User: The target is an ArsR family transcriptional regulator from Bacillales.

Target sequence: MNTSVMQLTLLTLAEPNRFNIVELLKKGPRSVGEIVQALGISQPHVSRHLRILSEAGLVRSRSKAQQRIYSLEAGPFQELDEWFDSFSILWEERLDNFEDYMLDYKKKEEQ

Starting antibody Fv, with heavy (H:) and light (L:) chains each numbered sequentially: VH: QVQLVQSGAEVKKPGASVKVSCKAFGYTFTDYAIHWVRQAPGQGLEWVGWINPHFGQTNYAQKFQGRVTMTRDTSISTAYMELSRLRSDDTAVYYCARFLGQRGGFDIWGQGTMVTVSS VL: DIQMTQSPSSVSASVGDRVTIACRASESISNYLNWYQQRPGKAPQLLIYAASNLQSGVPSRFSGSGSGTDFTLTINSLQPEDFATYYCQQSYDDTYTFGGGTKLEIK

Predicted starting complex, target first:
């Protein structure tokens, strides 16, 4: 896991407008115009946020007809998912304790 | 047909609040931001703010910060604008308008709601 | 806020005339300029977006031009239904400022 890449992802997503652009793109690719109309943010500001997202590796664009279509890059979000999984130790002891309880319960029933 | 239908006229006293509704028909409500624009009698158009119904995120003109609240109910395709601590210079027709994404035009407007503030 | 100045504030013209309405922005807004028509007692209607693009259903006698700070709405061959007030509006930043309006009266 590259800590500096993951930190950049978190910093980039912390801005509310960039967060909402990403949430919108989770539902599929969108043109700049579709993002602008859905969010109400002016087109120059949406374009600036998309540039920042692209420079952070979170989105990619493709030209289709006379439109620029944006979609999410999967990689950074997969890395973020792995980072969240690294905290699983915080609740694994609870599951282990429950399993031990069930094993002790079953042993008493066999007697 | 695509349209925005607003609630009826309101008469309020200074210091009260008013809540205007704007119901969308004929399109996917959550795909377009809703802007609010007001027009005092005999005056020009003044932008109040927007709400994006998808997230409920809002942005208000500085003049209205602290007095306006925009909300929505996506289950009935309706946006709301509430203006508090009303003054006589808040007397105006309040319009909602759909935001068309290319270059930021307002392509569909509600019919307007007259709000009169008088003692 | 970006300020939008319209001129003239009113104009009287005859059916068939050519009318020109100006709008000036206090700073460059590129082509993020829209024009609206408001007939008496009615809500505004979008005429032109992105300075020069006609909205669907708008007659071709309407045209817009300009970029940066200076913009023009032109109505060729004025018709009786064009009696209205016209507003420019910038969508460059998140203040969405309107011009003061131009009232067009038909002689």
């Amino acid at each position: 896991m590259n800590t500096s890449v993951m930190q950049l992802t978190l910093l980039t997503l912390a801005e509310p407008n960039r967060f909402n652009i990403v949430e919108l793109l989770k539902k599929g690719p969108r043109s700049v115009g579709e993002i602008v109309q859905a969010l109400g943010i002016s087109q120059p500001h949406v374009s600036r946020h998309l540039r920042i997202l692209s420079e952070a590796g979170l989105v990619r664009s493709r030209s289709k007809a006379q439109q620029r279509i944006y979609s999410l890059e999967a990689g950074p979000f997969q890395e973020l998912d792995e980072w969240f999984d690294s905290f699983s130790i915080l609740w694994e002891e609870r599951l282990d304790n429950f399993e031990d309880y069930m094993l002790d319960y079953k042993k008493k029933e066999e007697q | 047909q695509v349209q925005l239908v607003q609630s009826g006229a309101e008469v309020k006293k200074p210091g009260a609040s008013v809540k205007v509704s704007c119901k969308a028909f004929g399109y996917t409500f959550t795909d377009y931001a809703i802007h609010w624009v007001r027009q005092a009698p005999g005056q020009g158009l003044e932008w109040v703010g927007w709400i994006n119904p998808h997230f409920g995120q809002t942005n208000y003109a500085q003049k209205f910060q602290g007095r306006v609240t925009m909300t929505r109910d996506t289950s009935i395709s309706t946006a709301y604008m509430e203006l508090s601590r009303l003054r006589s210079d808040d007397t105006a027709v309040y319009y909602c308008a759909r935001f068309l994404g290319q270059r930021g035009g307002f392509d569909i407007w509600g019919q307007g709601t007259m709000v009169t503030v008088s003692s | 806020d970006i300020q939008m100045t319209q001129s003239p504030s009113s104009v009287s013209a005859s059916v068939g005339d050519r009318v020109t309405i100006a709008c000036r922005a206090s700073e460059s807004i590129s082509n993020y300029l829209n024009w609206y028509q408001q007939r008496p007692g009615k809500a505004p209607q979008l005429l032109i977006y992105a300075a020069s693009n006609l909205q669907s259903g708008v007659p071709s006698r309407f045209s817009g031009s300009g970029s940066g700070t200076d913009f023009t709405l032109t109505i060729n061959s004025l018709q009786p239904e064009d009696f209205a007030t016209y507003y420019c509006q910038q969508s460059y930043d998140d203040t969405y400022t309107f011009g003061g309006g131009t009232k067009l009266e038909i002689k």

Expert: All structures and binding effects here are predictions, so experiments could show something different.

User: What happens with H:F55Y, H:Q57V, L:Y92G and L:Y96Q?

Expert: H:Phe55 rests against the target's Asn20, Glu23, Leu24 and Leu39, and H:Gln57 hydrogen-bonds to Asn17 and Asn20. L:Tyr92 contacts Ser42 and Pro44, while L:Tyr96 bonds to the Gly40 and Ser42 backbone. The variant is predicted to bind far more weakly. No reliable pose emerges, so lost packing and hydrogen bonds are only a plausible explanation.

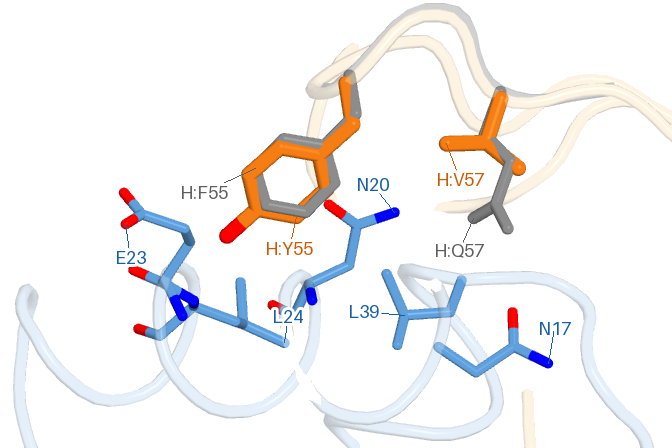
H:F55Y and H:Q57V overlaid on the earlier pose near Asn20 and Leu24, with old side chains gray, new ones orange and target residues blue. Throughout, dashed lines are the polar contacts of just the one model drawn; the discussion ignores those that don't recur across predictions.

User: What about H:H54Y with L:Y92F?

Expert: H:His54 lies against target Leu24 and Lys27, hydrogen-bonding to the lysine. L:Tyr92 covers Pro44 and bonds to Ser42 through its backbone. The pair is predicted to improve binding and is carried forward. H:Tyr54 keeps the packing without the hydrogen bond, and L:Phe92 keeps both contacts, which need no hydroxyl. The contacts do not explain the gain.

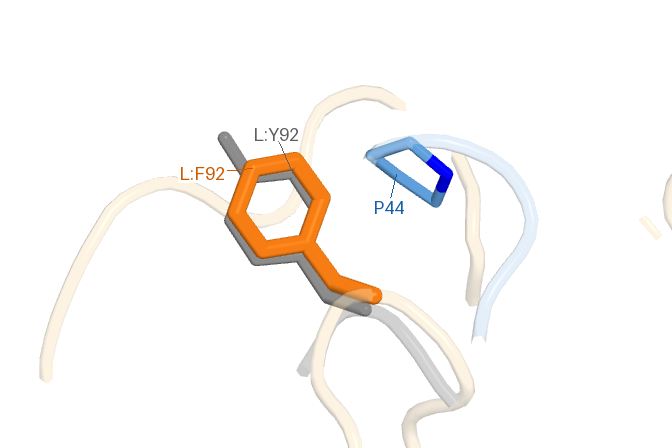
L:Y92F beside target Pro44.

User: And H:A33Q with L:D94Y?

Expert: H:Ala33 shares a backbone hydrogen bond with target Gln37. L:Asp94 touches Ile41 and bonds to His45 and the Ser42 backbone. This variant is far inferior by the score and cannot be placed confidently. Larger side chains may crowd these close contacts.

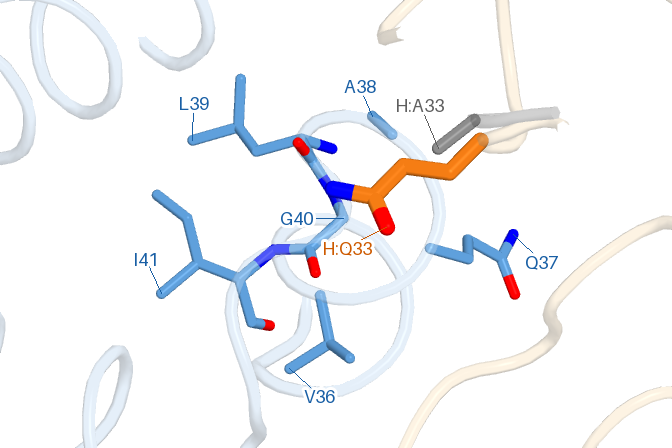
H:A33Q overlaid on the earlier pose near target Val36 to Ile41.

User: How do H:Y32N and L:D94G fare?

Expert: H:Tyr32 leans on target Gln37, and L:Asp94 meets Ile41, Ser42 and His45. A much weaker binder is expected. Its pose is uncertain, but removing both an aromatic surface and a hydrogen-bonding carboxylate could account for that.

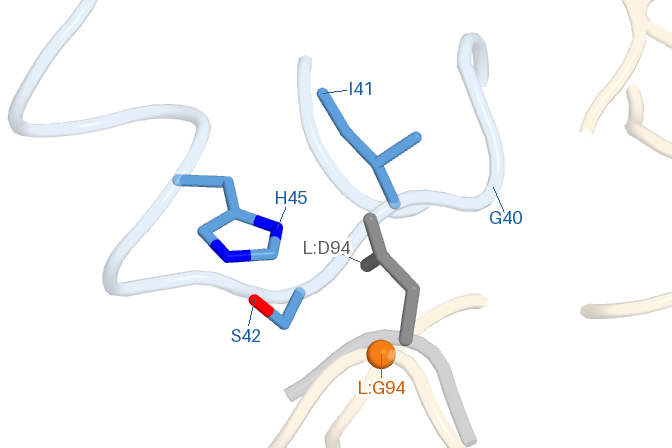
L:D94G near target Ile41, Ser42 and His45.

User: What of H:D31F, H:A33W, H:Q57H and H:L100T?

Expert: H:Asp31 and H:Ala33 pair backbone to backbone with target Ala38 and Gln37, respectively. H:Gln57 bonds to Asn20, and H:Leu100 grazes Gln37. Together the replacements are predicted to impair binding severely, leaving no dependable pose. Bulky rings might force the backbones apart, though no replacement is tested alone.

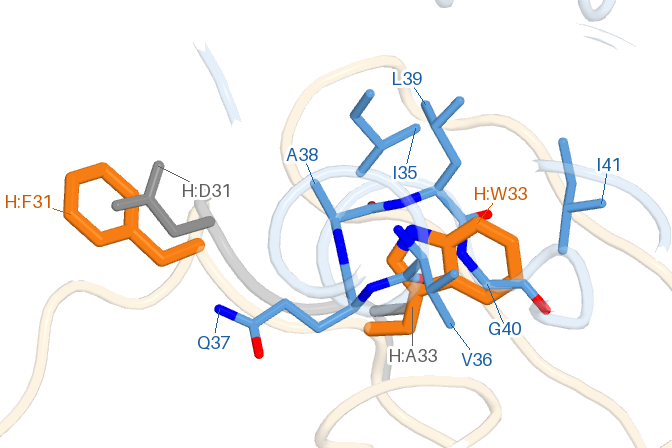
H:D31F and H:A33W overlaid on the earlier pose near target Ile35 to Ile41.

User: What does L:Y96M do alone?

Expert: L:Tyr96 hydrogen-bonds to the backbone of target Gly40. The variant is expected to be a far weaker binder. Its contacts are uncertain, but methionine has neither hydroxyl nor ring, suggesting that this bond or the rigid support behind it matters.

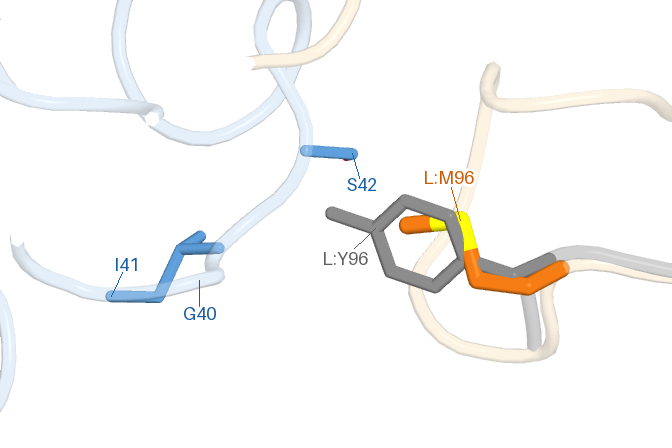
L:Y96M overlaid on the earlier pose near target Gly40, Ile41 and Ser42.

User: How about H:W50R, H:Q102H, L:Y32V and L:F92V?

Expert: H:Trp50 covers target Gly40 and Ile41 and bonds to the Gly40 backbone, while H:Gln102 brushes Gly33 and Gln43. L:Tyr32 lies on Gln43 and Pro44, and L:Phe92 contacts Ser42 and Pro44. By the score, this combination is far inferior. It has no trustworthy pose, perhaps because it strips away rings that enclose the target's loop.

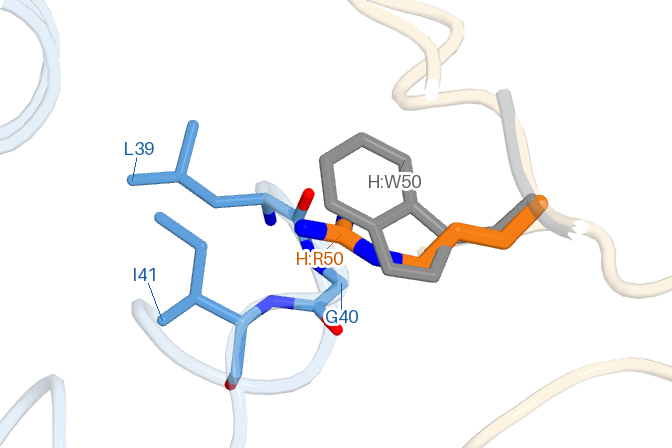
H:W50R overlaid on the earlier pose near target Leu39, Gly40 and Ile41.

User: And H:F99L, L:N53T, L:F92Y and L:T95A?

Expert: H:Phe99 touches target Val36, and L:Phe92 meets Ser42 and Pro44. L:Asn53 and L:Thr95 make no lasting target contact. The variant is predicted to bind more tightly and becomes the best design so far. H:Leu99 reaches Val36, Gln37 and Gly40, the restored L:Tyr92 keeps that position's contacts, and the other two remain unengaged. Branched leucine may fit the helix end more snugly, but its contribution is not isolated.

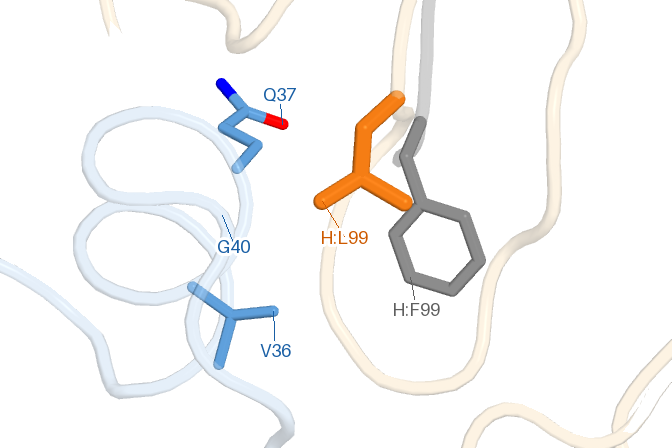
H:F99L beside target Val36, Gln37 and Gly40.

User: What follows from H:Y54K?

Expert: H:Tyr54 now rests on target Leu24. Predicted binding is about the same, so tyrosine stays. H:Lys54 still touches Leu24 but brings its positive charge near Lys27. Its long carbon chain may substitute for the ring, with repulsion apparently costing little.

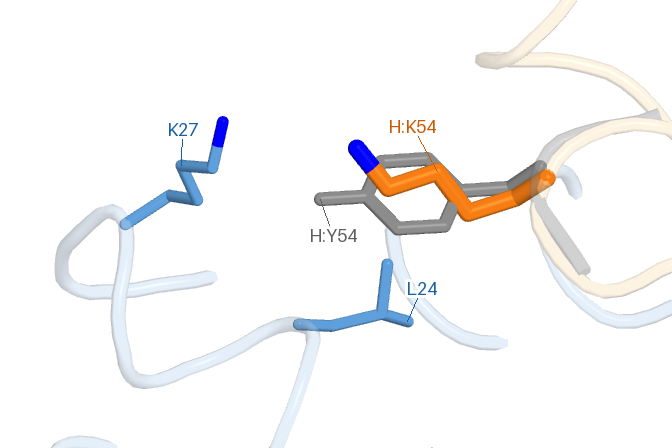
H:Y54K beside target Leu24 and Lys27.

User: What about H:D31S, H:Q57S, H:Q102K and L:S91N?

Expert: H:Asp31 bonds to the target's Ala38 backbone, and H:Gln57 to Asn17 and Asn20. H:Gln102 skims Gly33 and Gln43, as L:Ser91 does Ser42 and Pro44. The set is predicted to impair binding greatly, and no clear pose results. Serine may be too short to reach the asparagines, although any of these replacements could contribute.

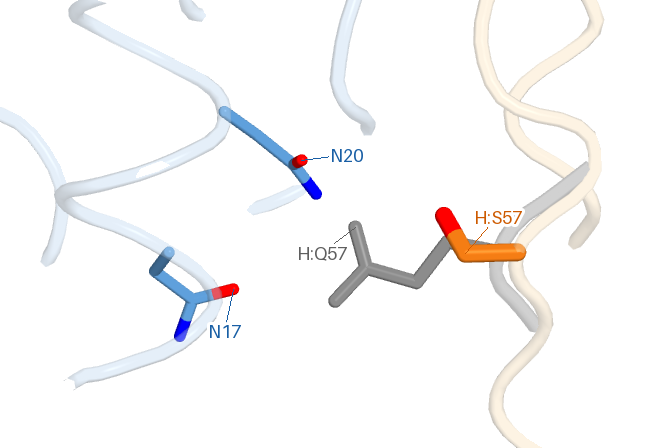
H:Q57S overlaid on the earlier pose near target Asn17 and Asn20.

User: How do H:G101M and L:Y92F fare?

Expert: H:Gly101 bonds through its backbone to target Gln37, and L:Tyr92 contacts Ser42 and Pro44. This variant is predicted to bind much more weakly. Those contacts persist, and H:Met101 adds packing against Gly33, Glu34 and Gln37, but H:Trp50 loses its bond to Gly40. Added bulk may shift the fit, though the two replacements are not separated here.

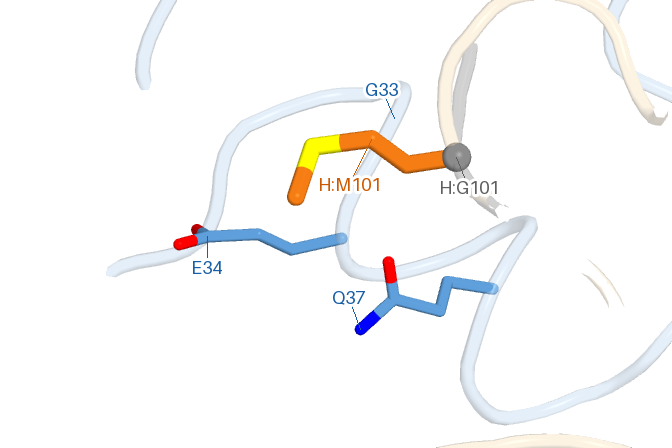
H:G101M beside target Gly33, Glu34 and Gln37.

User: And H:Y32F, H:F55L, H:L99I and L:Y92F?

Expert: H:Tyr32 touches target Gln37, and H:Phe55 spans Asn20, Glu23, Leu24 and Leu39. H:Leu99 meets Val36, Gln37 and Gly40, and L:Tyr92 meets Ser42 and Pro44. The variant is roughly level by the score and is not kept. Both new phenylalanines preserve their positions' contacts, whereas H:Leu55 retains only Asn20 and Glu23, and H:Ile99 only Gln37. Gains elsewhere may compensate: H:Asp31 forms a salt bridge with Lys27, H:Trp50 touches Leu39, and H:Tyr54 bonds to the Glu23 backbone.

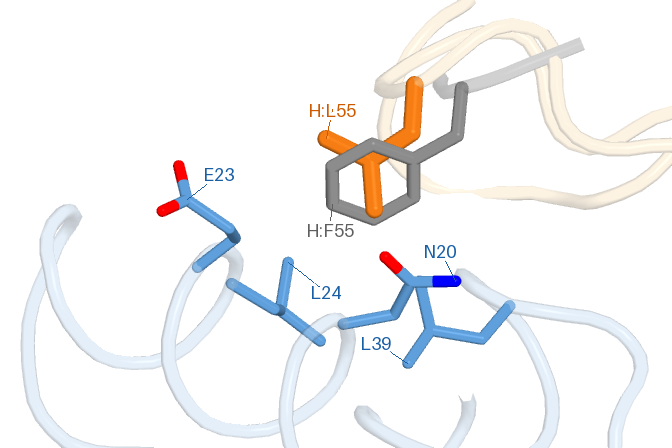
H:F55L near target Asn20, Glu23, Leu24 and Leu39.

User: What does H:A33T do?

Expert: H:Ala33 makes its backbone bond with target Gln37. Threonine is expected to give a weaker binder. It keeps that bond, adds others to the Gln37, Ala38 and Gly40 backbone, and presses against Gly40. However, H:Trp50 loses its bond to Gly40 and H:Leu99 its packing there, so the larger side chain probably displaces useful neighbours.

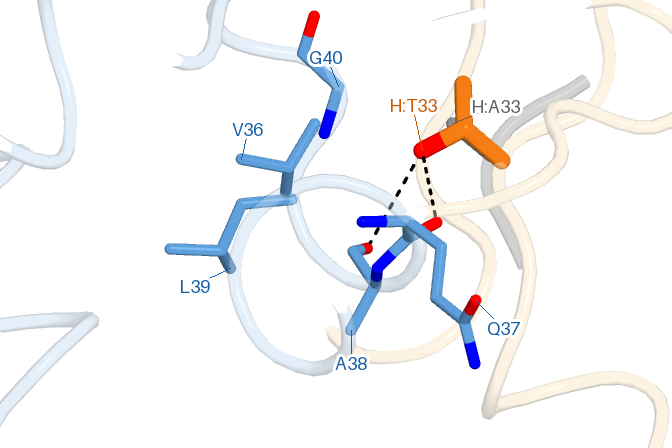
H:A33T beside target Val36 to Gly40.

User: What about L:S91H?

Expert: L:Ser91 only grazes target Ser42 and Pro44. This variant is superior by the score and becomes the best design so far. Histidine touches the same residues just as lightly, while H:Trp50 gains contact with Leu39 and H:Leu99 loses Gly40. The benefit may be indirect, as the contacts offer no clear cause.

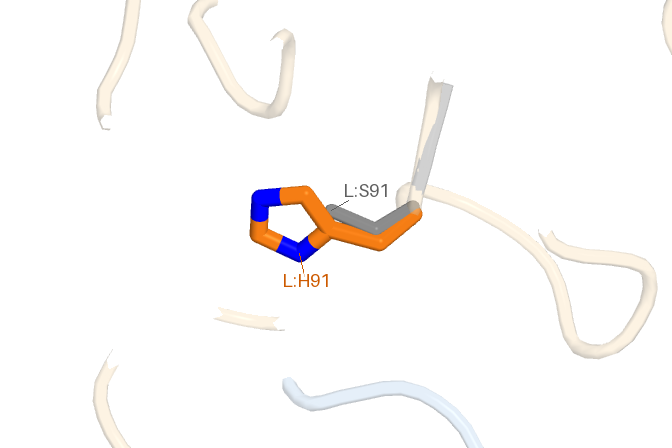
L:S91H, with no target residue close enough to be drawn.

User: And H:A33N with L:D94I?

Expert: H:Ala33 pairs with the target's Gln37 backbone, and L:Asp94 touches Ile41 and bonds to Ser42 and His45. The pair is predicted to bind far more weakly, with no settled pose. Asparagine may crowd the backbone, and isoleucine cannot reproduce aspartate's side-chain hydrogen bonds.

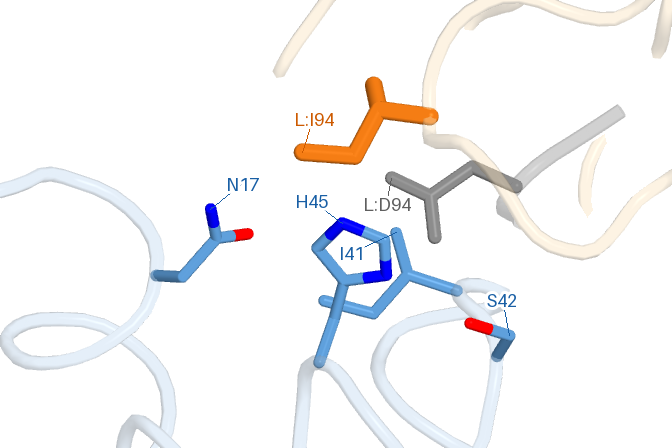
L:D94I near target Asn17, Ile41, Ser42 and His45.

User: Which design is best overall?

Expert: It carries H:H54Y, H:F99L, L:N53T, L:S91H and L:T95A. It is far superior to the start by the score, and its interface is confidently predicted.

Final sequence: VH: QVQLVQSGAEVKKPGASVKVSCKAFGYTFTDYAIHWVRQAPGQGLEWVGWINPYFGQTNYAQKFQGRVTMTRDTSISTAYMELSRLRSDDTAVYYCARLLGQRGGFDIWGQGTMVTVSS VL: DIQMTQSPSSVSASVGDRVTIACRASESISNYLNWYQQRPGKAPQLLIYAASTLQSGVPSRFSGSGSGTDFTLTINSLQPEDFATYYCQQHYDDAYTFGGGTKLEIK

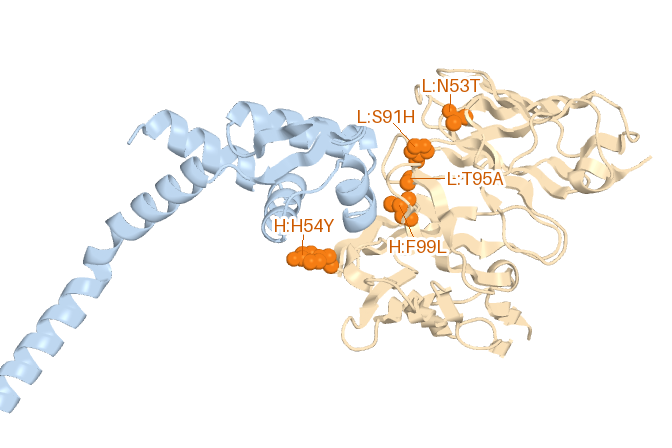
The final complex, with the target pale blue, the binder pale orange and side chains that differ from the start as orange spheres.

User: What does this target want from a binder?

Expert: The predictions favor a close fit around target Val36 to His45, rich in hydrogen bonds to its backbone. H:Trp50 and L:Tyr96 offer hydrogen-bonding rings to Gly40, with the clearest evidence for the tyrosine. Short polar side chains complete the grip: H:Asn52 at Leu39 and L:Asp94 at Ser42 and His45. Small H:Ala33 and H:Gly101 appear to let the backbone approach Gln37.

Around this core, the favored design has aromatic packing at H:32, H:55, L:32 and L:92, leucine at H:99, histidine at L:91, and H:Gln57 reaching Asn20. H:54 tolerates tyrosine or lysine, and L:92 tyrosine or phenylalanine.

The predictions argue against enlarging H:Ala33 or removing L:Tyr96 and, from combined replacements only, against changing L:Asp94 or enlarging H:Gly101. They do not favor extra contacts that come at the expense of the bond between H:Trp50 and target Gly40.